The target is damage-inducible protein DinI, a small bacterial protein that regulates RecA during the response to DNA damage. Its site here centres on a loop between helical segments, flanked by a short stretch of strand and the C-terminal end of the chain.

Target sequence: MRIEICIAKEKMTKMPTGAVDALKEELTRRISKRYDDVEVIVKSASNDGLTILRAVDKESAQEFVQETLQNVWETADDWFIH

The binder is an antibody Fv, which starts as: VH: EVQLVESGGGLVQPGGSLRLSCAASGFILSTYDIHWVRQAPGKGLEWVGWINVSAEFIDYADSVKGRFTISADTSKNTAYLQMNSLRAEDTAVYYCARIDVKSGYWGQGTLVTVSS VL: DIQMTQSPSSLSASVGDRVTITCRASQDIDKYLAWYQQKPGKAPKLLIYSATSLDSGVPSRFSGSGSGTDFTLTISSLQPEDFATYYCQQTATGRLTFGQGTKVEIK

Here is the predicted structure of the unmutated complex.
């Protein structure tokens, strides 16, 4: 399963240093608990976006990944700062 | 062991061009934020720009935007700083660094002198 | 961009003195602040990250405090090897900015 996360360029310039790599690692860790062969890609774009490729159950995977991404953003103090 | 080694510094005339290299070892360069930071003789540290290859992201300080270009060659695990239209105020030691919230790995620096 | 204002620009001190250097950010940067030490002819060396956390191998006489906009680096008992220039750096955005530096000289 391949997960592509697009972050608007203006948002990316406001993220803490190293946040892109840390986000990729944390998402990979959480999503790998439920899915095999997880590849997370985080990149800049014109607009925010989420794309899931090579998922058996695309609708369930999209819901889980969206919830996971939201939770990761809301709890950044817990996993990113330390 | 994380290491960064800058090279390509030297003497160049105003209006000239120079390309610096940042060879990385001990990590995959394309997955991290790689910064260029410069220090004029006897002065403080000045951020120049940053690249993250995997994120397809590059940004520049206003003082160098339009004159400097950051790039990377992932097959060589190396970042580059192409400096064009050089000015006397670009004279500095240039560092490349892998910087995140919890760490900072710096190269030894390479000197660029812009003088007639 | 986030401006970092460091004070003092320089100071003179003796071995054994307590040294305090301050850094102010132009906006709230939470704990996204690092302190660096630089000796002549050398690259900056990380001392403190996340405002208060000592980097590996840094002597315990170094400590950092603060959050938000006001930050302090303290050297509790200055040693001969501590004569250097110190910089604060914000890590709250990828457009990095540094304080102008504080030169610590022998009295």
């Amino acid at each position: 399963m391949r997960i592509e996360i697009c972050i608007a360029k203006e948002k990316m310039t406001k993220m803490p240093t190293g946040a892109v790599d840390a986000l990729k690692e944390e998402l990979t860790r959480r999503i790998s608990k439920r899915y095999d062969d997880v590849e997370v890609i985080v990149k800049s774009a014109s607009n925010d976006g989420l794309t899931i490729l090579r998922a058996v159950d695309k609708e369930s995977a999209q819901e889980f990944v969206q919830e996971t991404l939201q939770n990761v953003w809301e709890t950044a103090d817990d996993w990113f700062i330390h | 062991e994380v290491q960064l080694v800058e090279s390509g510094g030297g003497l160049v005339q105003p209006g000239g061009s120079l390309r610096l290299s940042c060879a990385a070892s001990g990590f995959i360069l394309s997955t991290y934020d790689i910064h260029w930071v410069r220090q004029a003789p006897g002065k403080g540290l000045e951020w120049v720009g940053w690249i993250n290859v995997s994120a397809e992201f590059i940004d520049y300080a206003d003082s160098v935007k339009g004159r400097f270009t950051i790039s990377a060659d992932t097959s060589k695990n190396t970042a580059y700083l192409q400096m064009n239209s050089l000015r006397a105020e670009d004279t500095a030691v240039y560092y490349c660094a892998r910087i995140d919230v919890k760490s900072g790995y710096w190269g030894q620096g390479t000197l660029v002198t812009v003088s007639s | 961009d986030i401006q970092m204002t460091q004070s003092p620009s320089s100071l003179s001190a003796s071995v054994g003195d307590r040294v305090t250097i301050t850094c102010r950010a132009s906006q709230d940067i939470d704990k996204y602040l690092a302190w660096y030490q630089q000796k002549p002819g050398k690259a900056p060396k990380l001392l403190i990250y996340s405002a208060t956390s000592l980097d590996s191998g840094v002597p315990s006489r170094f400590s950092g405090s603060g959050s938000g906009t006001d930050f302090t680096l303290t050297i509790s008992s200055l040693q001969p090897e501590d004569f250097a220039t110190y910089y604060c750096q914000q890590t709250a955005t990828g457009r990095l900015t540094f304080g102008q530096g504080t030169k610590v000289e022998i009295k």

Binder residues always carry the label VH or VL, and unlabelled residues belong to DinI. Numbering runs sequentially along each chain rather than following an antibody scheme. All structures and binding outcomes here are computed predictions, not measurements. Each round is compared with the parent sequence, the best design up to that point.

The first replacement is VH D33Y, in CDR-H1, where the aspartate hydrogen-bonds to the backbone of Gly18. Predicted binding is greatly improved, and the variant becomes the parent sequence. The tyrosine lies against Thr17, Gly18, Val20 and Asp21 and hydrogen-bonds to the Val20 backbone. Nearby, VH His35 and the VH Ile99 backbone gain hydrogen bonds to Thr17, while a few other contacts lapse. The ring probably helps by covering more of the loop and removing a negative charge near Asp21.

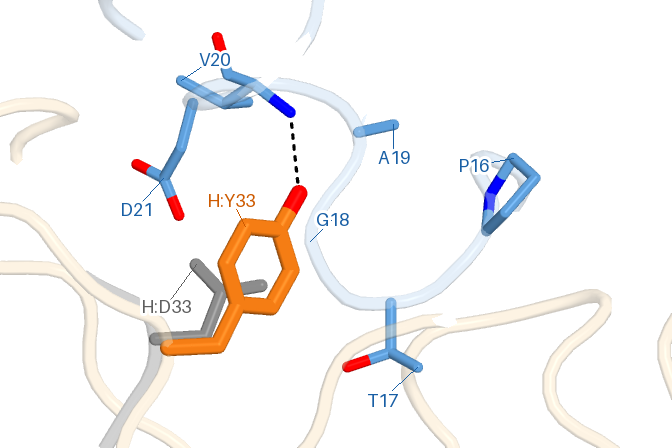
VH D33Y beside Pro16 through Asp21, with the old side chain gray, the new one orange and target residues blue. Throughout, dashed lines are the polar contacts of just the one model drawn; a bond that most other predictions lack is treated as absent in the text.

Round two makes VL T91M in CDR-L3, where the threonine rests against Thr17 and shares a backbone hydrogen bond with it. As a result, computed affinity decreases sharply. Methionine keeps both contacts, but the backbone bond between VH Val101 and Thr17 disappears, suggesting that the longer side chain disturbs how the loop sits.

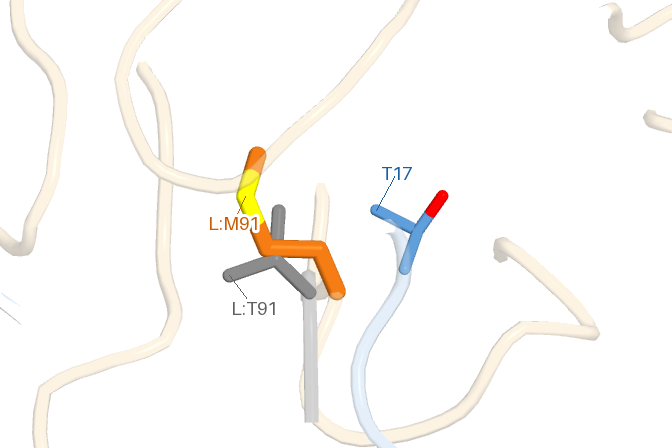
VL T91M beside Thr17.

Next comes VH I99V, at a CDR-H3 residue whose backbone bonds to Thr17. Set against the parent sequence, this variant is predicted to be a much weaker binder. Valine retains the bond and VH Trp50 now touches Thr17, but VH Val101 again loses its backbone bond. Isoleucine's extra methyl group may help shape the pocket around Thr17.

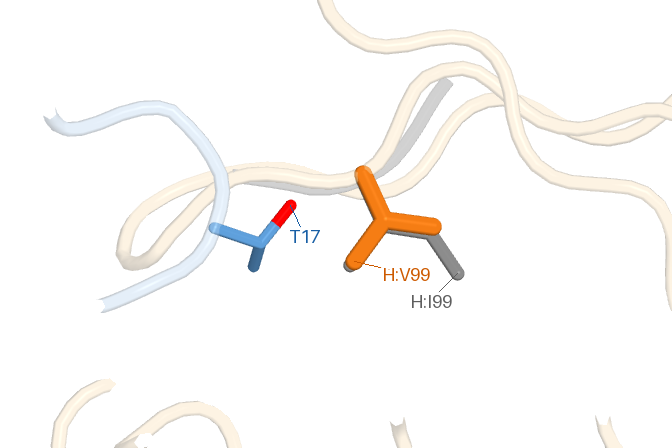
VH I99V beside Thr17.

VH Y33I replaces the tyrosine that covers Thr17, Gly18, Val20 and Asp21. The interface is expected to become far weaker. No reliable bound arrangement emerges, so new contacts cannot be described. A branched aliphatic side chain presumably cannot supply the ring's flat surface or the hydrogen bond to Val20.

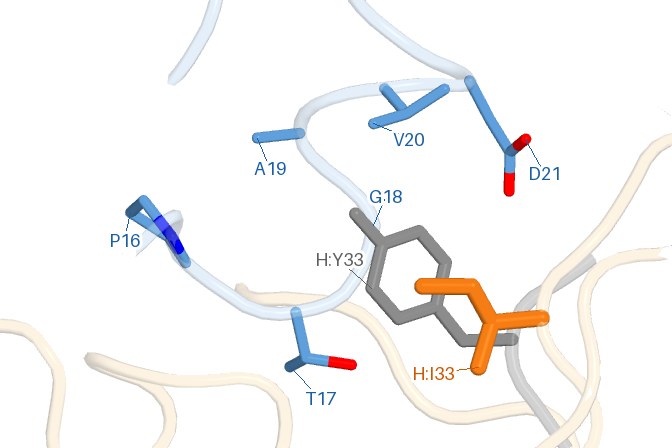
VH Y33I with Pro16 through Asp21.

Round five tries VH D100Y, where the CDR-H3 aspartate only grazes Thr17 and Gly18. Modelled binding suffers badly, and the antibody's placement becomes uncertain. Such faint contacts do not explain the loss, though the aspartate may support its own loop, or tyrosine may not fit.

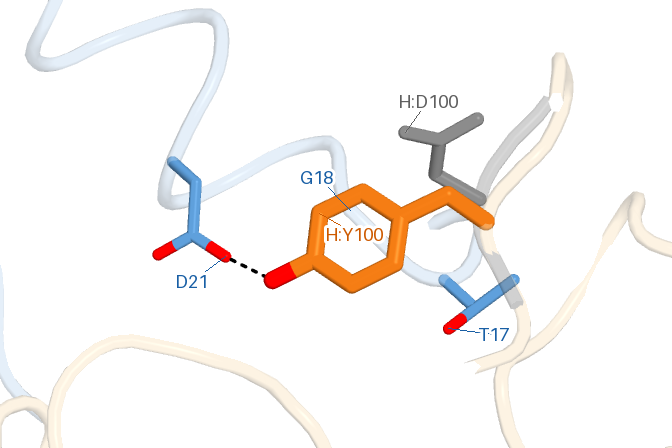
VH D100Y with Thr17, Gly18 and Asp21.

Also in CDR-H3, VH K102Y changes a lysine that lies along Ile81 and His82 and bonds to the His82 backbone. The replacement is predicted to be highly detrimental, and it yields no trustworthy complex. A flexible, positive side chain plausibly suits the target's C-terminus better than a rigid ring.

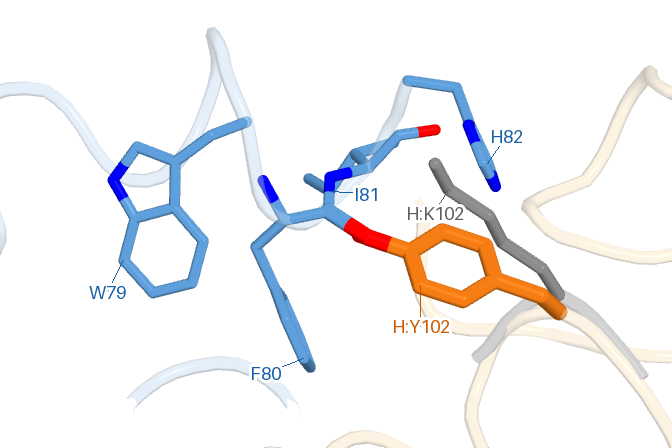
VH K102Y with Trp79 through His82.

VL Y32R alters the CDR-L1 tyrosine nestled against Pro16, Phe80 and Ile81. Predicted binding is severely impaired, with no dependable structure to inspect. Those partners are nonpolar, so a charged arginine is probably a poor substitute for an aromatic face.

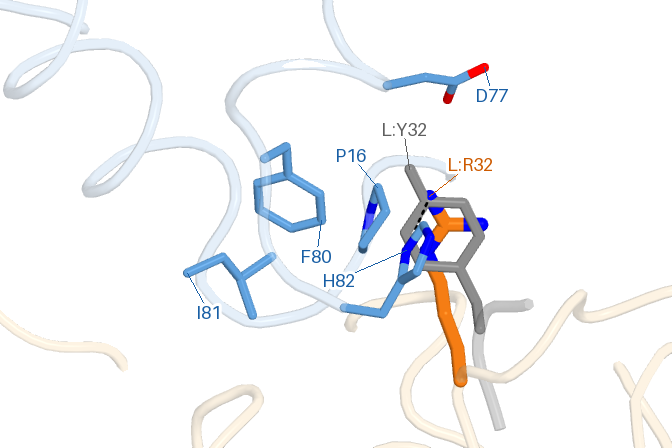
VL Y32R with Pro16, Asp77, Phe80, Ile81 and His82.

Round eight pairs VH A55V with VL T93Y. The CDR-H2 alanine touches Val20 and hydrogen-bonds through its backbone to Ser44, while the CDR-L3 threonine leans on Lys14. Computed affinity falls steeply, and the binding geometry is unresolved. Both side chains grow, so crowding is plausible, but neither can be singled out.

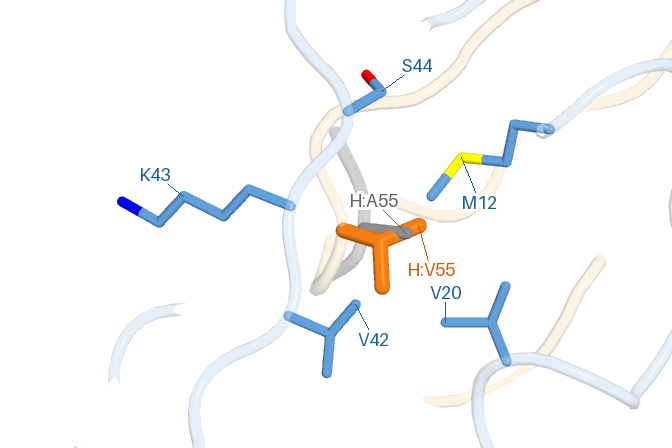
VH A55V with Met12, Val20 and Val42 through Ser44.

Another pair, VH Y33L and VH K102I, replaces the tyrosine on the central loop and the lysine on Ile81 and His82. The variant is predicted to bind far more weakly than the parent sequence, and it cannot be placed reliably. Losing polar groups at either position could be responsible.

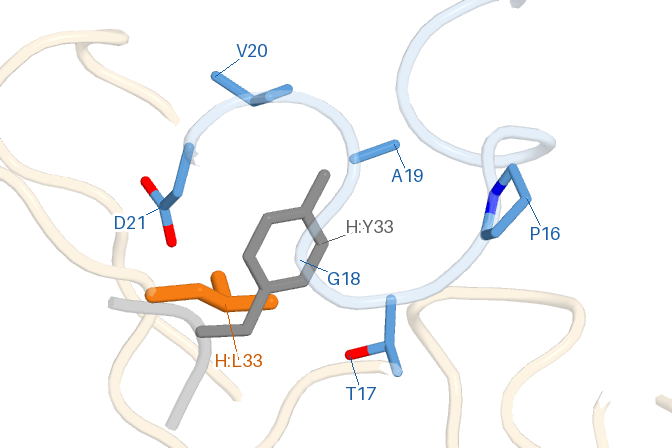
VH Y33L with Pro16 through Asp21.

VH N52R changes a CDR-H2 asparagine that hydrogen-bonds to Asp21. The modelled interface becomes much weaker, with no well-defined docking. Although arginine could in principle pair with Asp21, it may be too long for a space that asparagine already bridges.

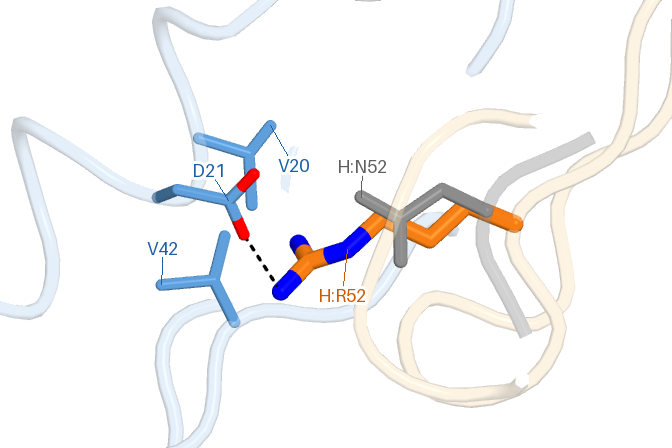
VH N52R with Val20, Asp21 and Val42.

Round eleven combines VH Y33H, at the tyrosine bonded to Val20, with VL S50G, at a CDR-L2 serine bonded to the Ile81 backbone. Predicted binding suffers heavily, and the new contacts are too uncertain to read. Histidine lacks tyrosine's reach and glycine lacks serine's hydroxyl, so either or both may matter.

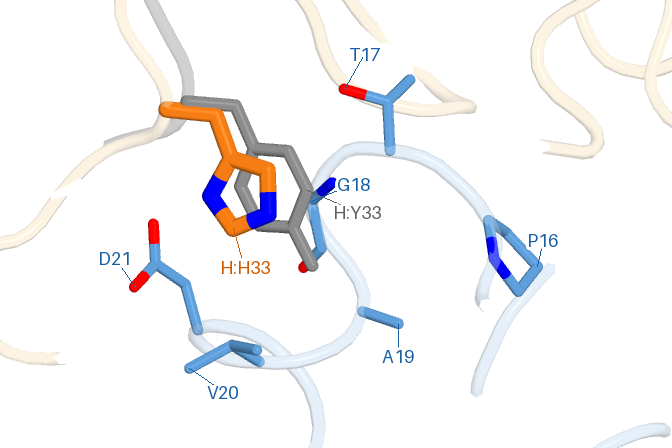
VH Y33H with Pro16 through Asp21.

VH I99Q returns to the isoleucine whose backbone bonds to Thr17. It is predicted to be strongly detrimental. The bond survives and no other contact changes, leaving the loss unexplained by contacts. Together with the valine result, it suggests a need for both isoleucine's size and its nonpolar character.

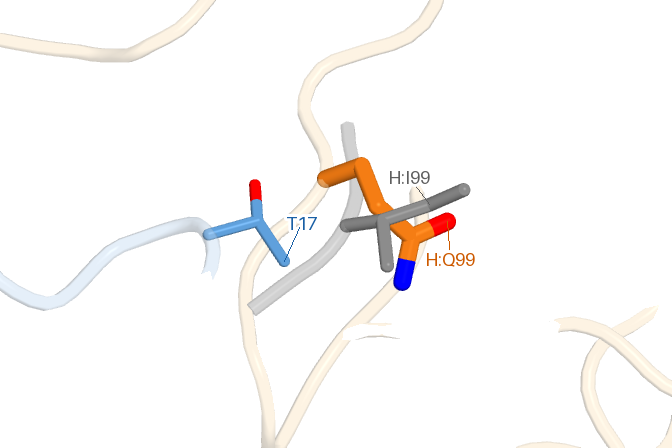
VH I99Q beside Thr17.

VL D30R replaces a CDR-L1 aspartate that sits close to Asp77. Modelled binding is improved, and the replacement joins the parent sequence. Arginine lies against Asp77 and forms a salt bridge, although VH Val101 loses contact with Phe80. The gain could come from the new attraction or from ending the repulsion between two acids.

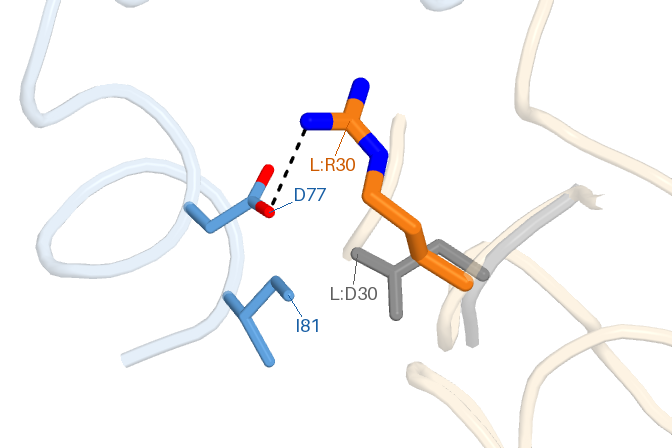
VL D30R with Asp77 and Ile81.

Round fourteen couples VH Y33L, at the loop-covering tyrosine, with VL Y49M, at a framework residue with no consistent target contact. Expected affinity decreases markedly. Leucine reaches only Thr17, giving up Gly18, Val20 and Asp21. VH His35 and VH Ile99 lose their hydrogen bonds to Thr17, although VL Thr93 gains one. Reduced coverage of the loop is a likely cause, but the framework change may contribute.

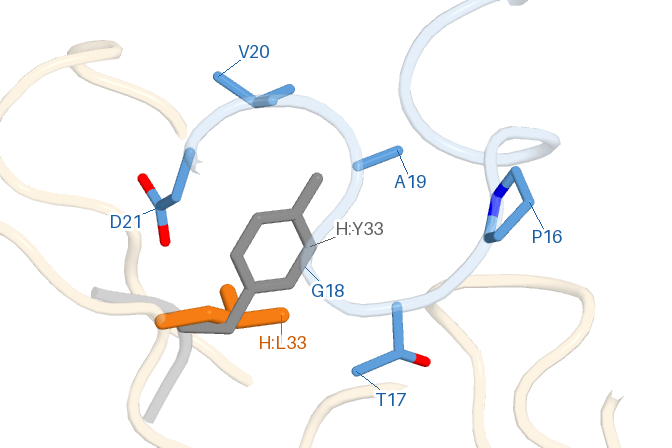
VH Y33L with Pro16 through Asp21.

VH Y32K and VH W50L together change residues that only brush Asp21 and Met12, respectively. The variant is predicted to be a stronger binder, and both replacements enter the parent sequence. Lysine still scarcely meets Asp21, and leucine makes no lasting target contact, so the contacts do not account for the gain. Positive charge near Asp21 or reduced bulk might help, but neither replacement is tested alone.

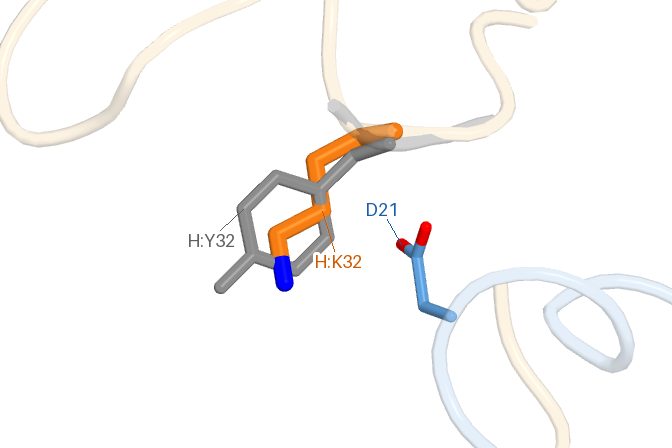
VH Y32K beside Asp21.

VH F57T replaces the CDR-H2 phenylalanine that sits among Lys9, Met12, Thr13 and Ser44. The interface is computed to become far weaker. Threonine merely skims Met12 and Ser44, and VL Arg30 loses its close packing against Asp77. The small side chain probably leaves bare a surface that the ring covers.

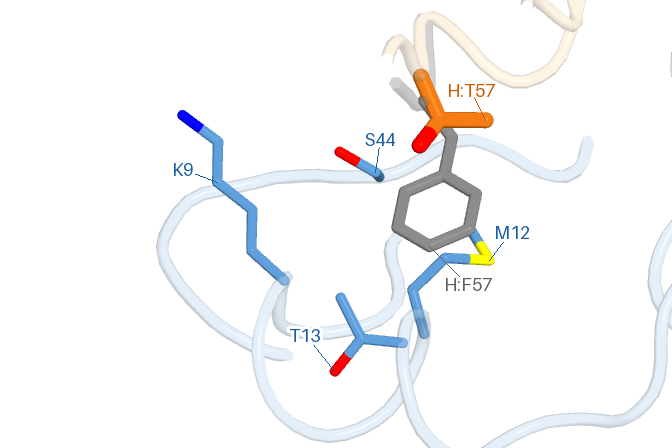
VH F57T with Lys9, Met12, Thr13 and Ser44.

VL R30S exchanges the arginine salt-bridged to Asp77 for serine. Predicted binding is essentially unaffected, and the parent sequence keeps arginine. Serine makes only glancing contact with Ile81, while VH Val101 regains Phe80. Since the salt bridge appears dispensable, the earlier gain here probably comes mostly from removing the aspartate.

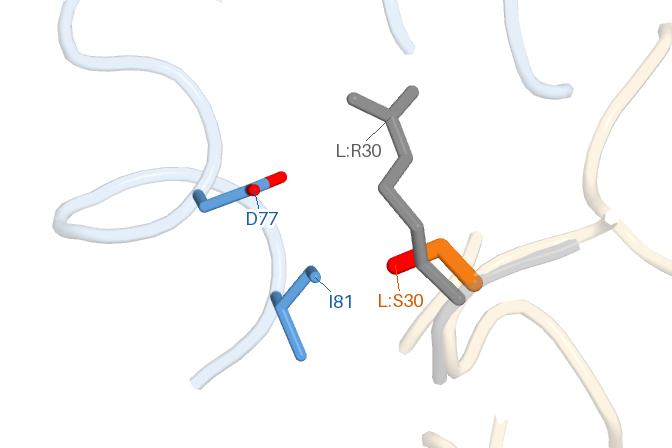
VL R30S with Asp77 and Ile81.

The best design overall comes from round fifteen and carries VH Y32K, VH D33Y, VH W50L and VL D30R. Its interface is confidently modelled, and it is predicted to bind far better than the starting antibody.

Final sequence: VH: EVQLVESGGGLVQPGGSLRLSCAASGFILSTKYIHWVRQAPGKGLEWVGLINVSAEFIDYADSVKGRFTISADTSKNTAYLQMNSLRAEDTAVYYCARIDVKSGYWGQGTLVTVSS VL: DIQMTQSPSSLSASVGDRVTITCRASQDIRKYLAWYQQKPGKAPKLLIYSATSLDSGVPSRFSGSGSGTDFTLTISSLQPEDFATYYCQQTATGRLTFGQGTKVEIK

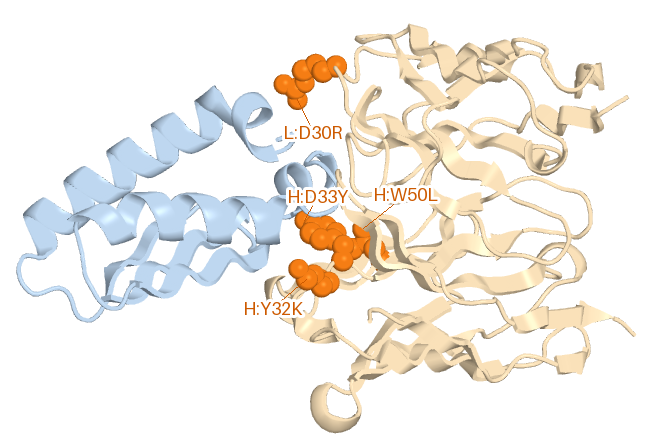
The whole final complex, with DinI pale blue, the binder pale orange and side chains that differ from the start as orange spheres.

The predictions favor a binder that encloses Thr17 closely, using VH His35, VL Leu96 and the backbones of VH Ile99, VH Val101 and VL Thr91. They favor keeping isoleucine at VH 99 and the compact threonine at VL 91, where every alternative tried does much worse even though its own backbone bond persists.

Around that centre, the predictions favor aromatic rings: tyrosine at VH 33 across the central loop, phenylalanine at VH 57 against Lys9, Met12 and Thr13, and tyrosine at VL 32 against Pro16, Phe80 and Ile81. They also favor retaining VH Asn52 beside Asp21, VH Lys102 at the target's C-terminus, and VH Asp100 despite its faint contacts. Lysine at VH 32 and leucine at VH 50 are supported only as a pair.

Near Asp77, VL 30 can be positive or small and neutral. What the predictions advise against is an acid at that position, smaller or charged substitutes for the three contacting rings, and added bulk beside Thr17.